Designing a minibinder against an HPr family phosphocarrier protein

The surface that the binder covered on this target, an HPr family phosphocarrier protein from Lentisphaerota, was formed by two helical stretches and their adjoining loops. It mixed exposed leucines and a methionine with polar and charged side chains.

Target sequence: MENLPADSKLSTDVFVHNDHGLHLRCASDIANIAMQFNAVVKLSKGRHSVNAKSMLEILTLSAAPGARLTLSAKGNDAQQALDAISAIFQKFNSDQPKR

Starting binder, 78 residues: NEEEEDEEIRRIVIAIVERLLLENMKKLDAGWDEVLDRLQAEAKAEVRRDYRHRSPKTVDKMLRMVDKHFAFVRKFEP

Co-folded model of the target and the binder:
Amino acid sequence: MENLPADSKLSTDVFVHNDHGLHLRCASDIANIAMQFNAVVKLSKGRHSVNAKSMLEILTLSAAPGARLTLSAKGNDAQQALDAISAIFQKFNSDQPKR
Amino acid sequence: NEEEEDEEIRRIVIAIVERLLLENMKKLDAGWDEVLDRLQAEAKAEVRRDYRHRSPKTVDKMLRMVDKHFAFVRKFEP
């Protein structure tokens, strides 16, 4: 590991632009994808932080439409985890009329 | 101790419930409530079968945890 901080902790913001918020399908997709990575992946709303590999924990965020969430990952595949999970949010947000 | 057992069984129940939900998300469009009823019964049957060696009090706690998780899940759209 040349120039990365130990355990490669990374973060980015994701947004819930879906009219129904973080519904079951979204939570399921996030958990299923997150489980494919070695990184520890967290999803946070304010001070409420949950394990992104747990569908039930994700649902406890109760993220309403328009919520900003912080997606963070720590581990050797942290960036790949962030990219994959961010794509899930983009897919669910694109199911809305964009015009 | 009791606190460690409570945390352990909580993790076990969550794992059972999440696995069943994740495996069956494709069936949600065809009678979501009926799917959840079946999965809830299946989760409870798994607890009774696989953890029958635990005290009756512990098994009862696990069954109530299953019920709580499914009640929570029913609040969300598929």
């Amino acid at each position: 590991m040349e120039n990365l901080p130990a355990d490669s902790k990374l973060s980015t913001d994701v947004f819930v632009h879906n009219d129904h918020g973080l519904h079951l399908r979204c939570a399921s997709d996030i958990a299923n994808i997150a489980m494919q990575f070695n990184a520890v992946v967290k999803l946070s709303k304010g001070r409420h932080s949950v394990n992104a590999k747990s569908m039930l924990e994700i649902l406890t965020l109760s993220a309403a439409p328009g919520a900003r969430l912080t997606l963070s990952a720590k581990g050797n595949d942290a960036q790949q985890a962030l990219d994959a999970i961010s794509a899930i949010f983009q897919k669910f947000n694109s199911d809305q009329p964009k015009r | 101790n009791e606190e460690e057992e409570d945390e352990e069984i909580r993790r076990i129940v969550i794992a059972i419930v999440e696995r069943l939900l994740l495996e069956n998300m494709k069936k949600l469009d065809a009678g979501w409530d009926e799917v959840l009823d079946r999965l809830q019964a299946e989760a409870k049957a798994e607890v009774r079968r696989d953890y029958r060696h635990r005290s009756p009090k512990t098994v009862d706690k696990m069954l109530r945890m299953v019920d709580k998780h499914f009640a929570f899940v029913r609040k969300f759209e598929p």

Every structure and binding outcome here was computed, and none was measured. The starting binder had three helices. The first ran along the target's Arg25, Ser28, Ser54, Met55 and Leu56, the second touched its Leu24, and the third reached its Leu24, Leu59 and Thr60. Each candidate was made from, and compared with, the best design up to that point, called the parent sequence.

Candidate 1. In the L22N variant, predicted recognition of the target was better. Leu22, in the binder's first helix, had rested against the target's Ser28 and Met55. Asparagine kept the Met55 contact and hydrogen-bonded to Ser28, so a polar partner seemed to suit that hydroxyl. Binder Phe76 lost touch with target Leu24, and binder Glu77 with target His20, but the variant still became the parent sequence.

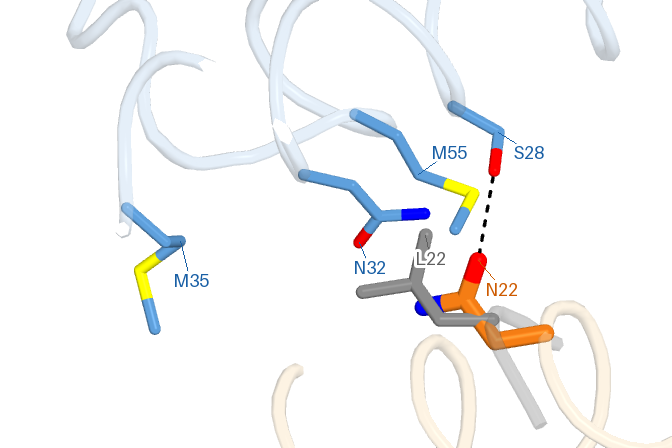
L22N near target Ser28, Asn32, Met35 and Met55, with the old side chain in gray, the new one in orange and target residues in blue. Each close-up shows one of several predicted models, with close polar atoms joined by dashes; the text counts only contacts that most of the models share.

Candidate 2. After E18L, M25V and F76V, the modelled interface was plausibly far less stable. The binder's Glu18 had hydrogen-bonded to target Ser54 and the backbone of Met55 and Leu56, which a leucine side chain cannot do. Binder Met25 had covered target Leu24 and Arg25, and binder Phe76 had covered Leu59. The variant could not be placed reliably on the target, so its contacts were unknown, and it was dropped.

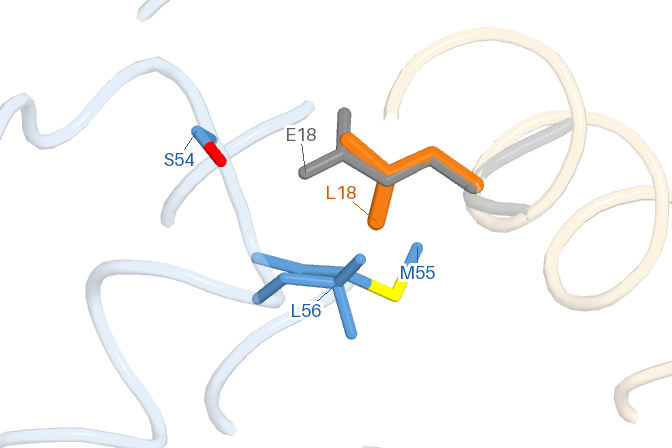
E18L by target Ser54, Met55 and Leu56, with the variant overlaid on the earlier design's pose.

Candidate 3. For N22I, L28V and D29Q, the predicted outcome was a large loss of affinity. Isoleucine gave up the hydrogen bond to target Ser28 and only grazed the surface. Binder position 28 stayed marginal, while glutamine lost the salt bridges from binder Asp29 to target Arg25 and Arg99. The missing polar contacts in the first helix offered a likely explanation, though no single change could be blamed. The parent sequence stood.

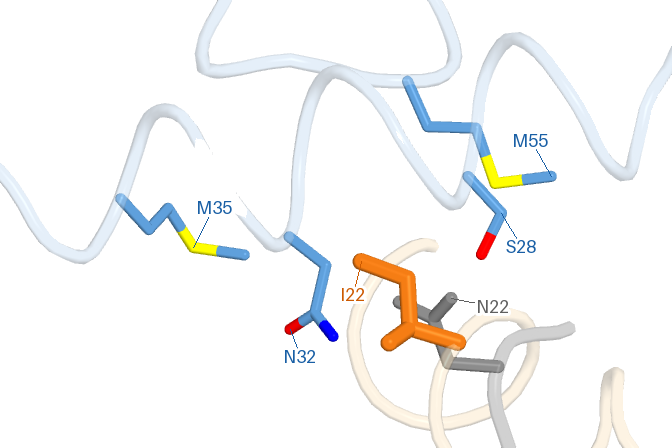
N22I beside target Ser28, Asn32, Met35 and Met55.

Candidate 4. With E18S, L21F and L28Q, computed affinity probably sank far below that of the parent sequence. Binder Ser18 still hydrogen-bonded to target Ser54, but appeared too short to reach the backbone of Met55 and Leu56. Binder Phe21 kept target Met55 and lost Leu24, and binder Asn22 lost its bond to Ser28. A new hydrogen bond from binder Gln28 to target Arg25 did not rescue the set, which was discarded.

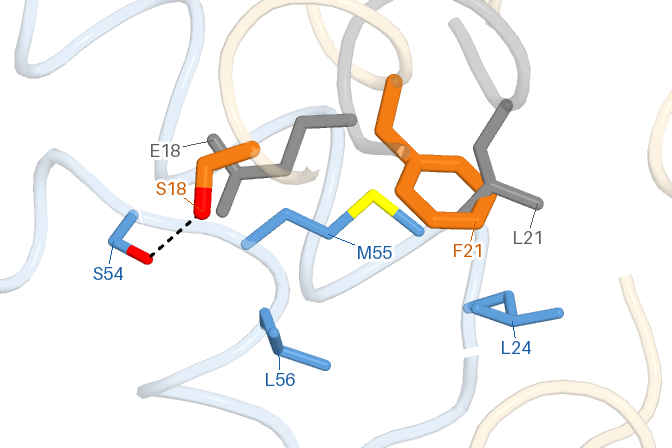
E18S and L21F with target Leu24, Ser54, Met55 and Leu56.

Candidate 5. The W32R variant's affinity was estimated to be lower than that of the parent sequence. Trp32, in the binder's second helix, had lain against target Leu24, whereas arginine found no lasting partner. A broad ring presumably sheltered the leucine better than a flexible, charged chain, and tryptophan stayed.

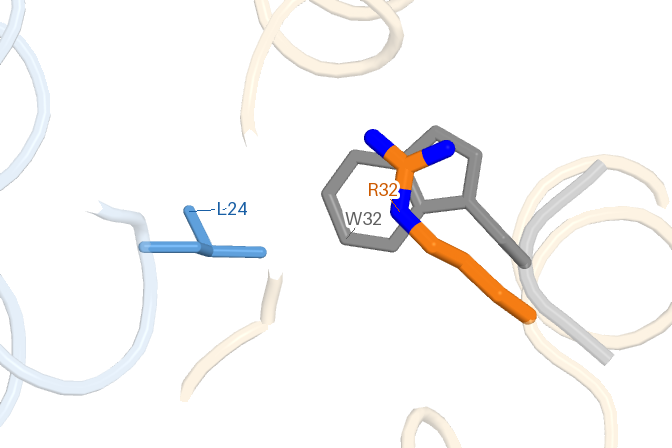
W32R next to target Leu24.

Candidate 6. Bearing I14K, H69F and F72N, the binder was predicted to bind less strongly. Its Lys14 and Phe69 both kept contact with target Leu56, and the lysine added a salt bridge to Glu57. In the third helix, Asn72 traded packing against target Leu59 and Thr60 for a hydrogen bond to the Leu59 backbone. The polar gains may not have repaid the lost hydrophobic cover, and none of the changes was kept.

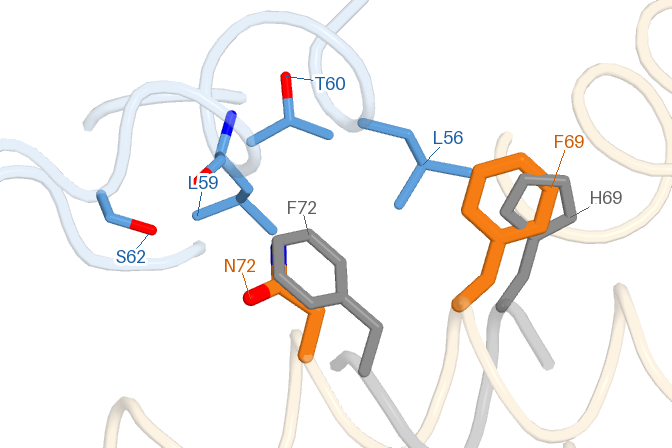
F72N and H69F near target Leu56, Leu59, Thr60 and Ser62.

Candidate 7. In the variant with E18V, N22W and F72N, predicted recognition was much poorer. No dependable bound arrangement emerged, so only the former contacts could guide interpretation. The changes removed the side chains that had hydrogen-bonded around target Ser54 and at Ser28, along with the ring over Leu59 and Thr60. With three sites disturbed together, the cause remained open, and the variant was set aside.

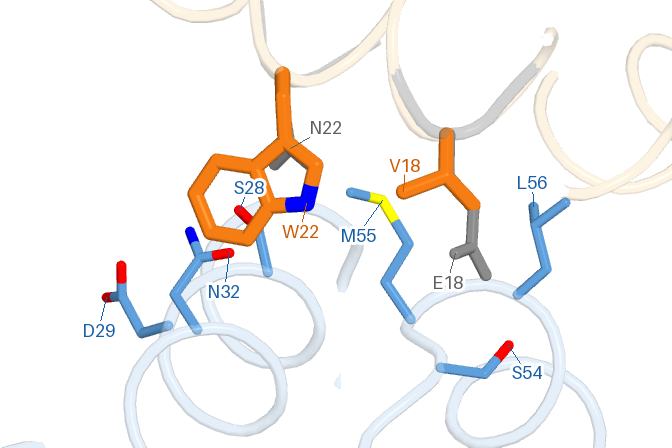
E18V and N22W overlaid on the earlier design's pose, near target Ser28, Asn32, Ser54, Met55 and Leu56.

Candidate 8. After D29L, the predicted interface was plausibly much less stable. Asp29, late in the binder's first helix, had formed salt bridges with target Arg25 and Arg99. Leucine merely leaned on Arg25. Putting a hydrophobic group in place of the acid beside these positive charges seemed costly in this sequence, so aspartate remained.

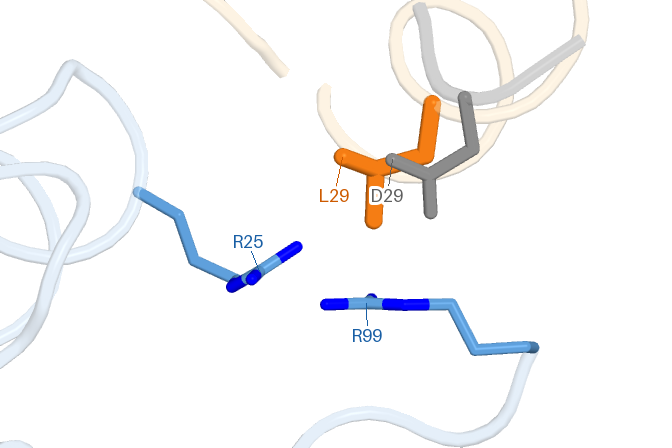
D29L with target Arg25 and Arg99.

Candidate 9. For F76V, the predicted outcome was a loss of affinity. Valine, in the binder's third helix, still touched target Leu59, and binder Glu77 gained contacts with target Leu24. The contacts therefore did not explain the loss, although a smaller side chain might have covered Leu59 less fully. Phenylalanine was retained.

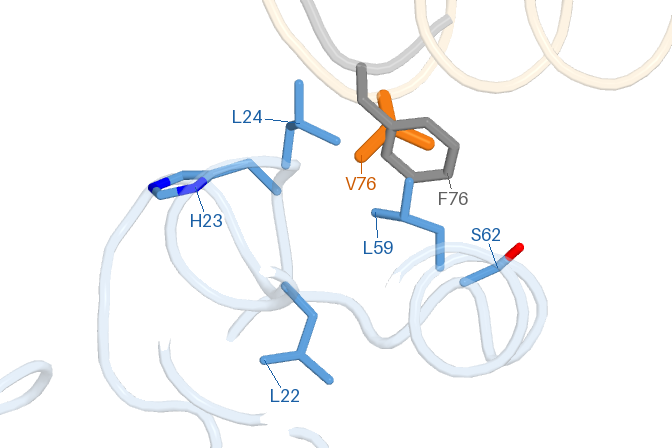
F76V among target Leu22, His23, Leu24, Leu59 and Ser62.

Candidate 10. With R11Q, K26D and F72L, computed affinity probably rose above that of the parent sequence. Binder position 11 had no persistent contact before or after. Asp26 formed a salt bridge with target Arg25, where lysine had offered only a like charge. Binder Leu72 kept target Leu59 but lost Thr60, and binder Phe76 gained His23. The charge reversal was an appealing explanation but was not tested alone, and all three changes entered the parent sequence.

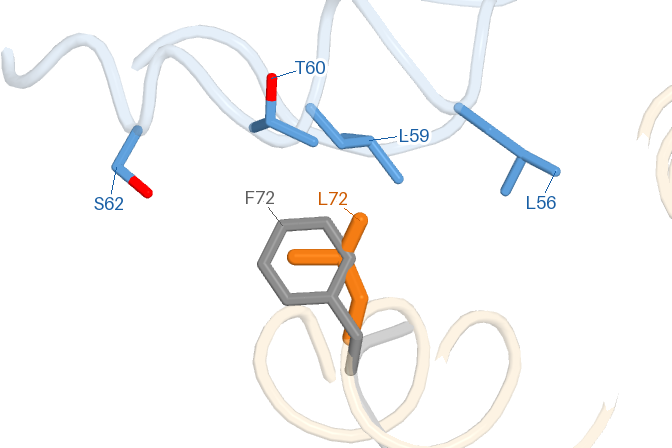
F72L by target Leu56, Leu59, Thr60 and Ser62.

Candidate 11. The P78V variant's affinity was estimated to be lower than that of the parent sequence. Neither residue at the binder's last position held a contact with the target, so the contacts gave no reason for the decline. Proline stayed.

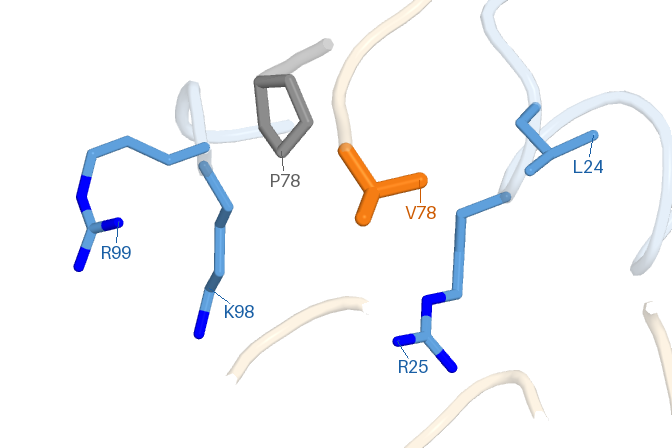
P78V near target Leu24, Arg25, Lys98 and Arg99, with the old binder overlaid on the new pose.

Candidate 12. Bearing D29K, the binder was expected to bind with about unchanged strength. Lysine lost the salt bridge to target Arg25 and made no lasting contact. This contrasted with D29L, perhaps because binder Asp26 now also paired with Arg25, or because lysine sat more comfortably in water than leucine. The parent sequence kept Asp29.

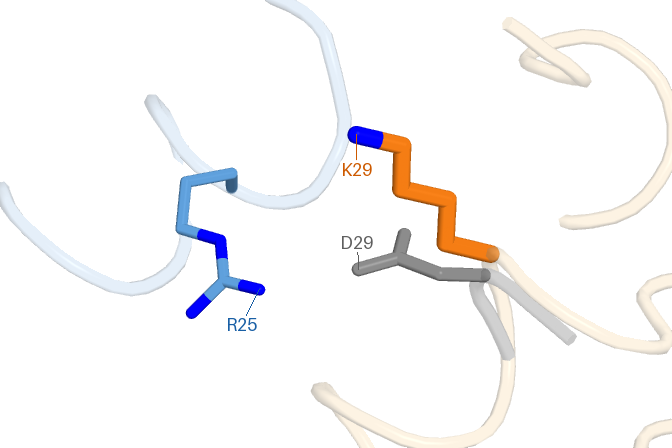
D29K beside target Arg25.

Candidate 13. In the H69W variant, predicted recognition was better. His69, in the binder's third helix, had touched target Leu56. Tryptophan kept that contact and extended to Thr60, probably burying more of this largely nonpolar patch under its wider ring. The change was carried into the parent sequence.

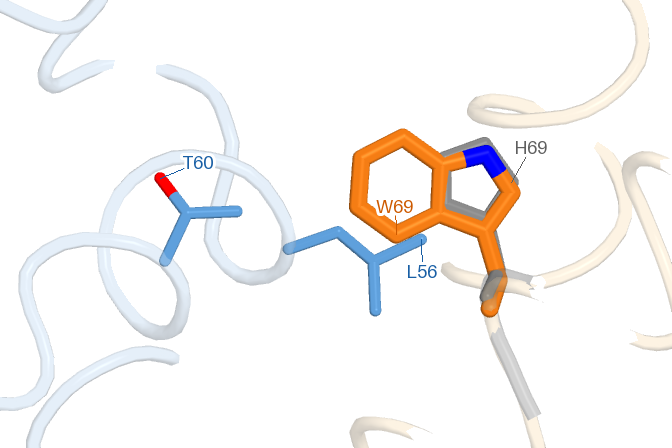
H69W against target Leu56 and Thr60.

Candidate 14. After N22G, L72Y and F76S, the modelled interface was plausibly less stable. Glycine had no side chain to bond with target Ser28. Binder Tyr72 touched target Thr60 but not Leu59, binder Ser76 kept Leu59 but lost His23, and binder Val73 came away from Leu24. Both the lost hydrogen bond and the thinner packing could have contributed, and the set was rejected.

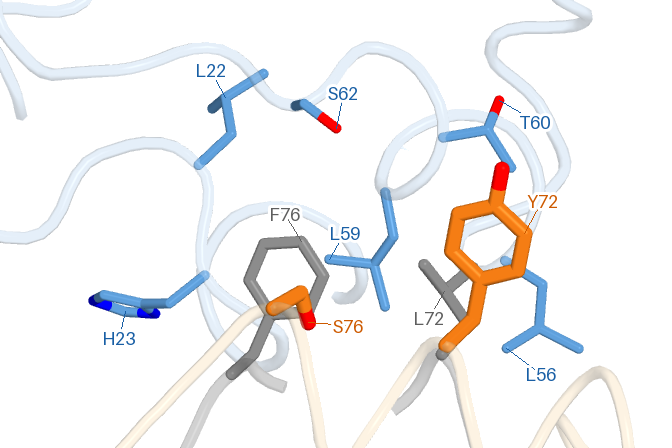
F76S and L72Y near target His23, Leu56, Leu59, Thr60 and Ser62.

Candidate 15. For N22Q, V73A and E77P, the predicted outcome was a loss of affinity. Binder Gln22 hydrogen-bonded to target Ser28 and Asn32 and touched Met55, and binder Phe76 gained contacts with Ser62 and the Leu24 backbone. However, Ala73 lost valine's contact with target Leu24, Pro77 only brushed His23, and binder Asp26 lost its salt bridge. These losses may have outweighed the gains, leaving glutamine's own merit unknown. Nothing was carried forward.

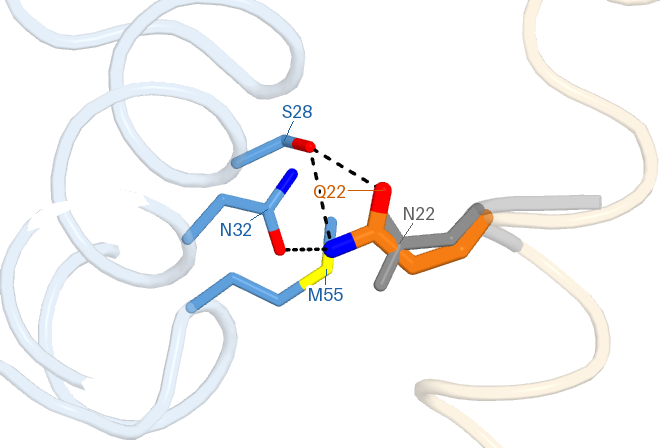
N22Q with target Ser28, Asn32 and Met55.

Candidate 16. With Q11K, L21F and L28F, computed affinity probably fell below that of the parent sequence. Binder Lys11 lost a faint contact with target Glu57. Binder Phe21 spread from target Met55 onto Leu24 and Leu56, and binder Phe28 settled against Leu24. Yet both binder aspartates, 26 and 29, lost their bridges to target Arg25, suggesting that the added bulk had shifted the fit. The parent sequence stood.

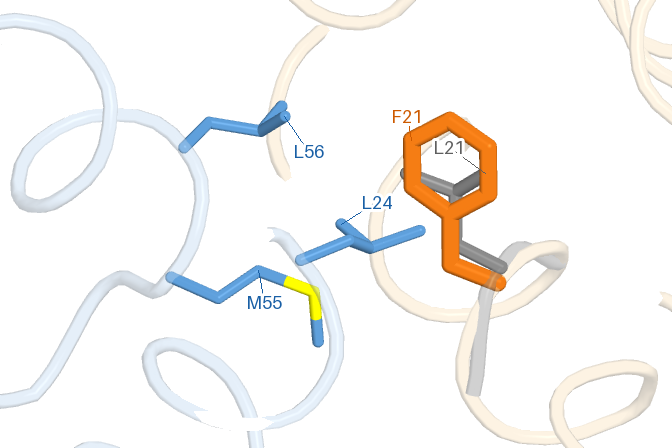
L21F against target Leu24, Met55 and Leu56.

Candidate 17. The D29S variant's affinity was estimated to be close to that of the parent sequence. Serine, like lysine, gave up the salt bridge to target Arg25 without replacing it. That bridge appeared dispensable with binder Asp26 present, at least when position 29 stayed polar. The change was not adopted.

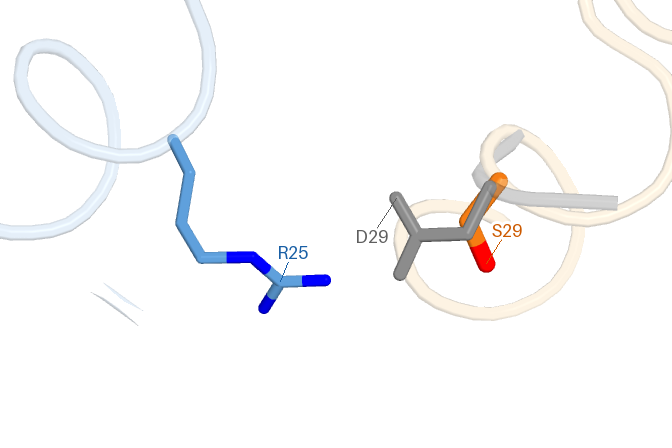
D29S next to target Arg25.

Candidate 18. Bearing E18N, the binder was predicted to bind less strongly. Asparagine kept hydrogen bonds to target Ser54 and the Leu56 backbone but lost the one to the Met55 backbone, and binder Leu72 slipped off Thr60. Binder Asn22 and Met25 gained contact with target Met55. Glutamate's longer reach and negative charge probably suited the backbone NH groups at the start of this target helix, and it was retained.

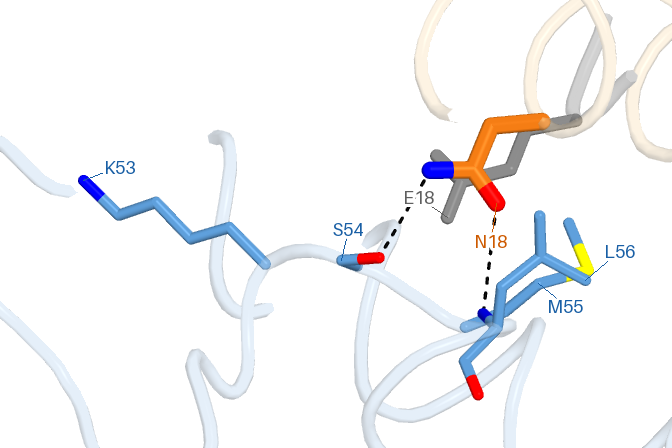
E18N by target Lys53, Ser54, Met55 and Leu56.

Candidate 19. In the V73A variant, predicted recognition was much poorer. Val73, in the binder's third helix, had pressed against target Leu24, while alanine only skimmed Leu59. Removing two methyl groups likely left a gap in the hydrophobic interface. This may also have contributed to the milder decline of candidate 15. Valine stayed.

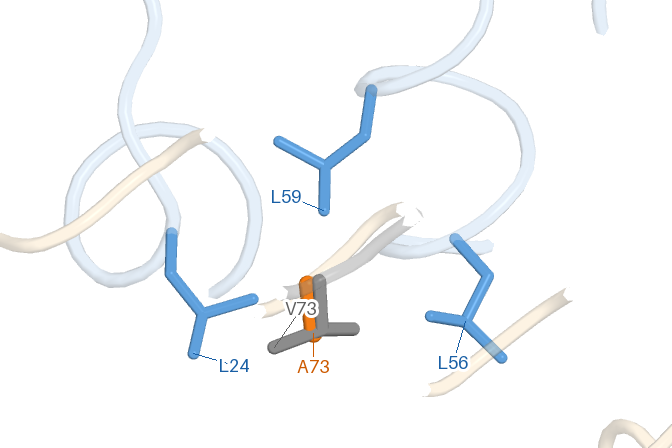
V73A near target Leu24, Leu56 and Leu59.

The best design overall was candidate 13, which carried R11Q, L22N, K26D, H69W and F72L. Its interface was modelled with confidence, and its predicted binding was far better than that of the starting binder.

Final sequence: NEEEEDEEIRQIVIAIVERLLNENMDKLDAGWDEVLDRLQAEAKAEVRRDYRHRSPKTVDKMLRMVDKWFALVRKFEP

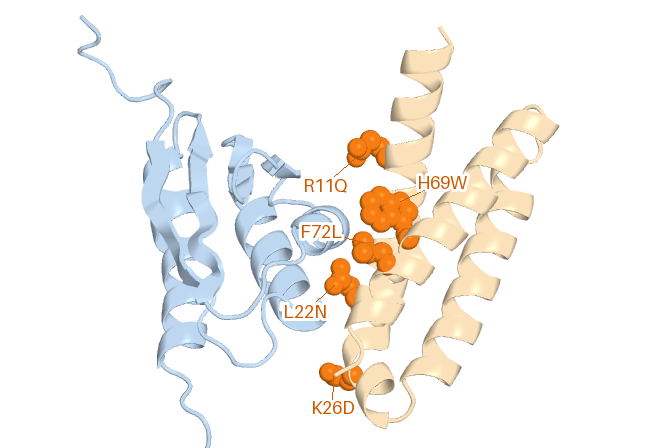
The final complex, with the target in pale blue, the binder in pale orange and side chains that differ from the start as orange spheres.

Taken together, the predictions favored full hydrophobic cover of the target's Leu24, Leu56, Leu59 and Thr60. Single changes supported Trp32 and Val73 against Leu24, Trp69 across Leu56 and Thr60, and Phe76 on Leu59. The binder's Ile14, Val17, Leu21, Met25 and Leu72 completed the nonpolar face, though none was tested alone.

Around that face, the predictions favored well-matched polar groups: binder Glu18 for target Ser54 and the Met55 and Leu56 backbone, and binder Asn22 for Ser28. They also appeared to favor an acid near target Arg25, supplied by binder Asp26 and Asp29, with serine or lysine tolerated at 29 once Asp26 was present. They argued against replacing Glu18, shrinking Val73 or Phe76, putting arginine at 32 or leucine at 29, adding bulk that came with lost salt bridges, and, for reasons the contacts left unclear, exchanging Pro78 for valine.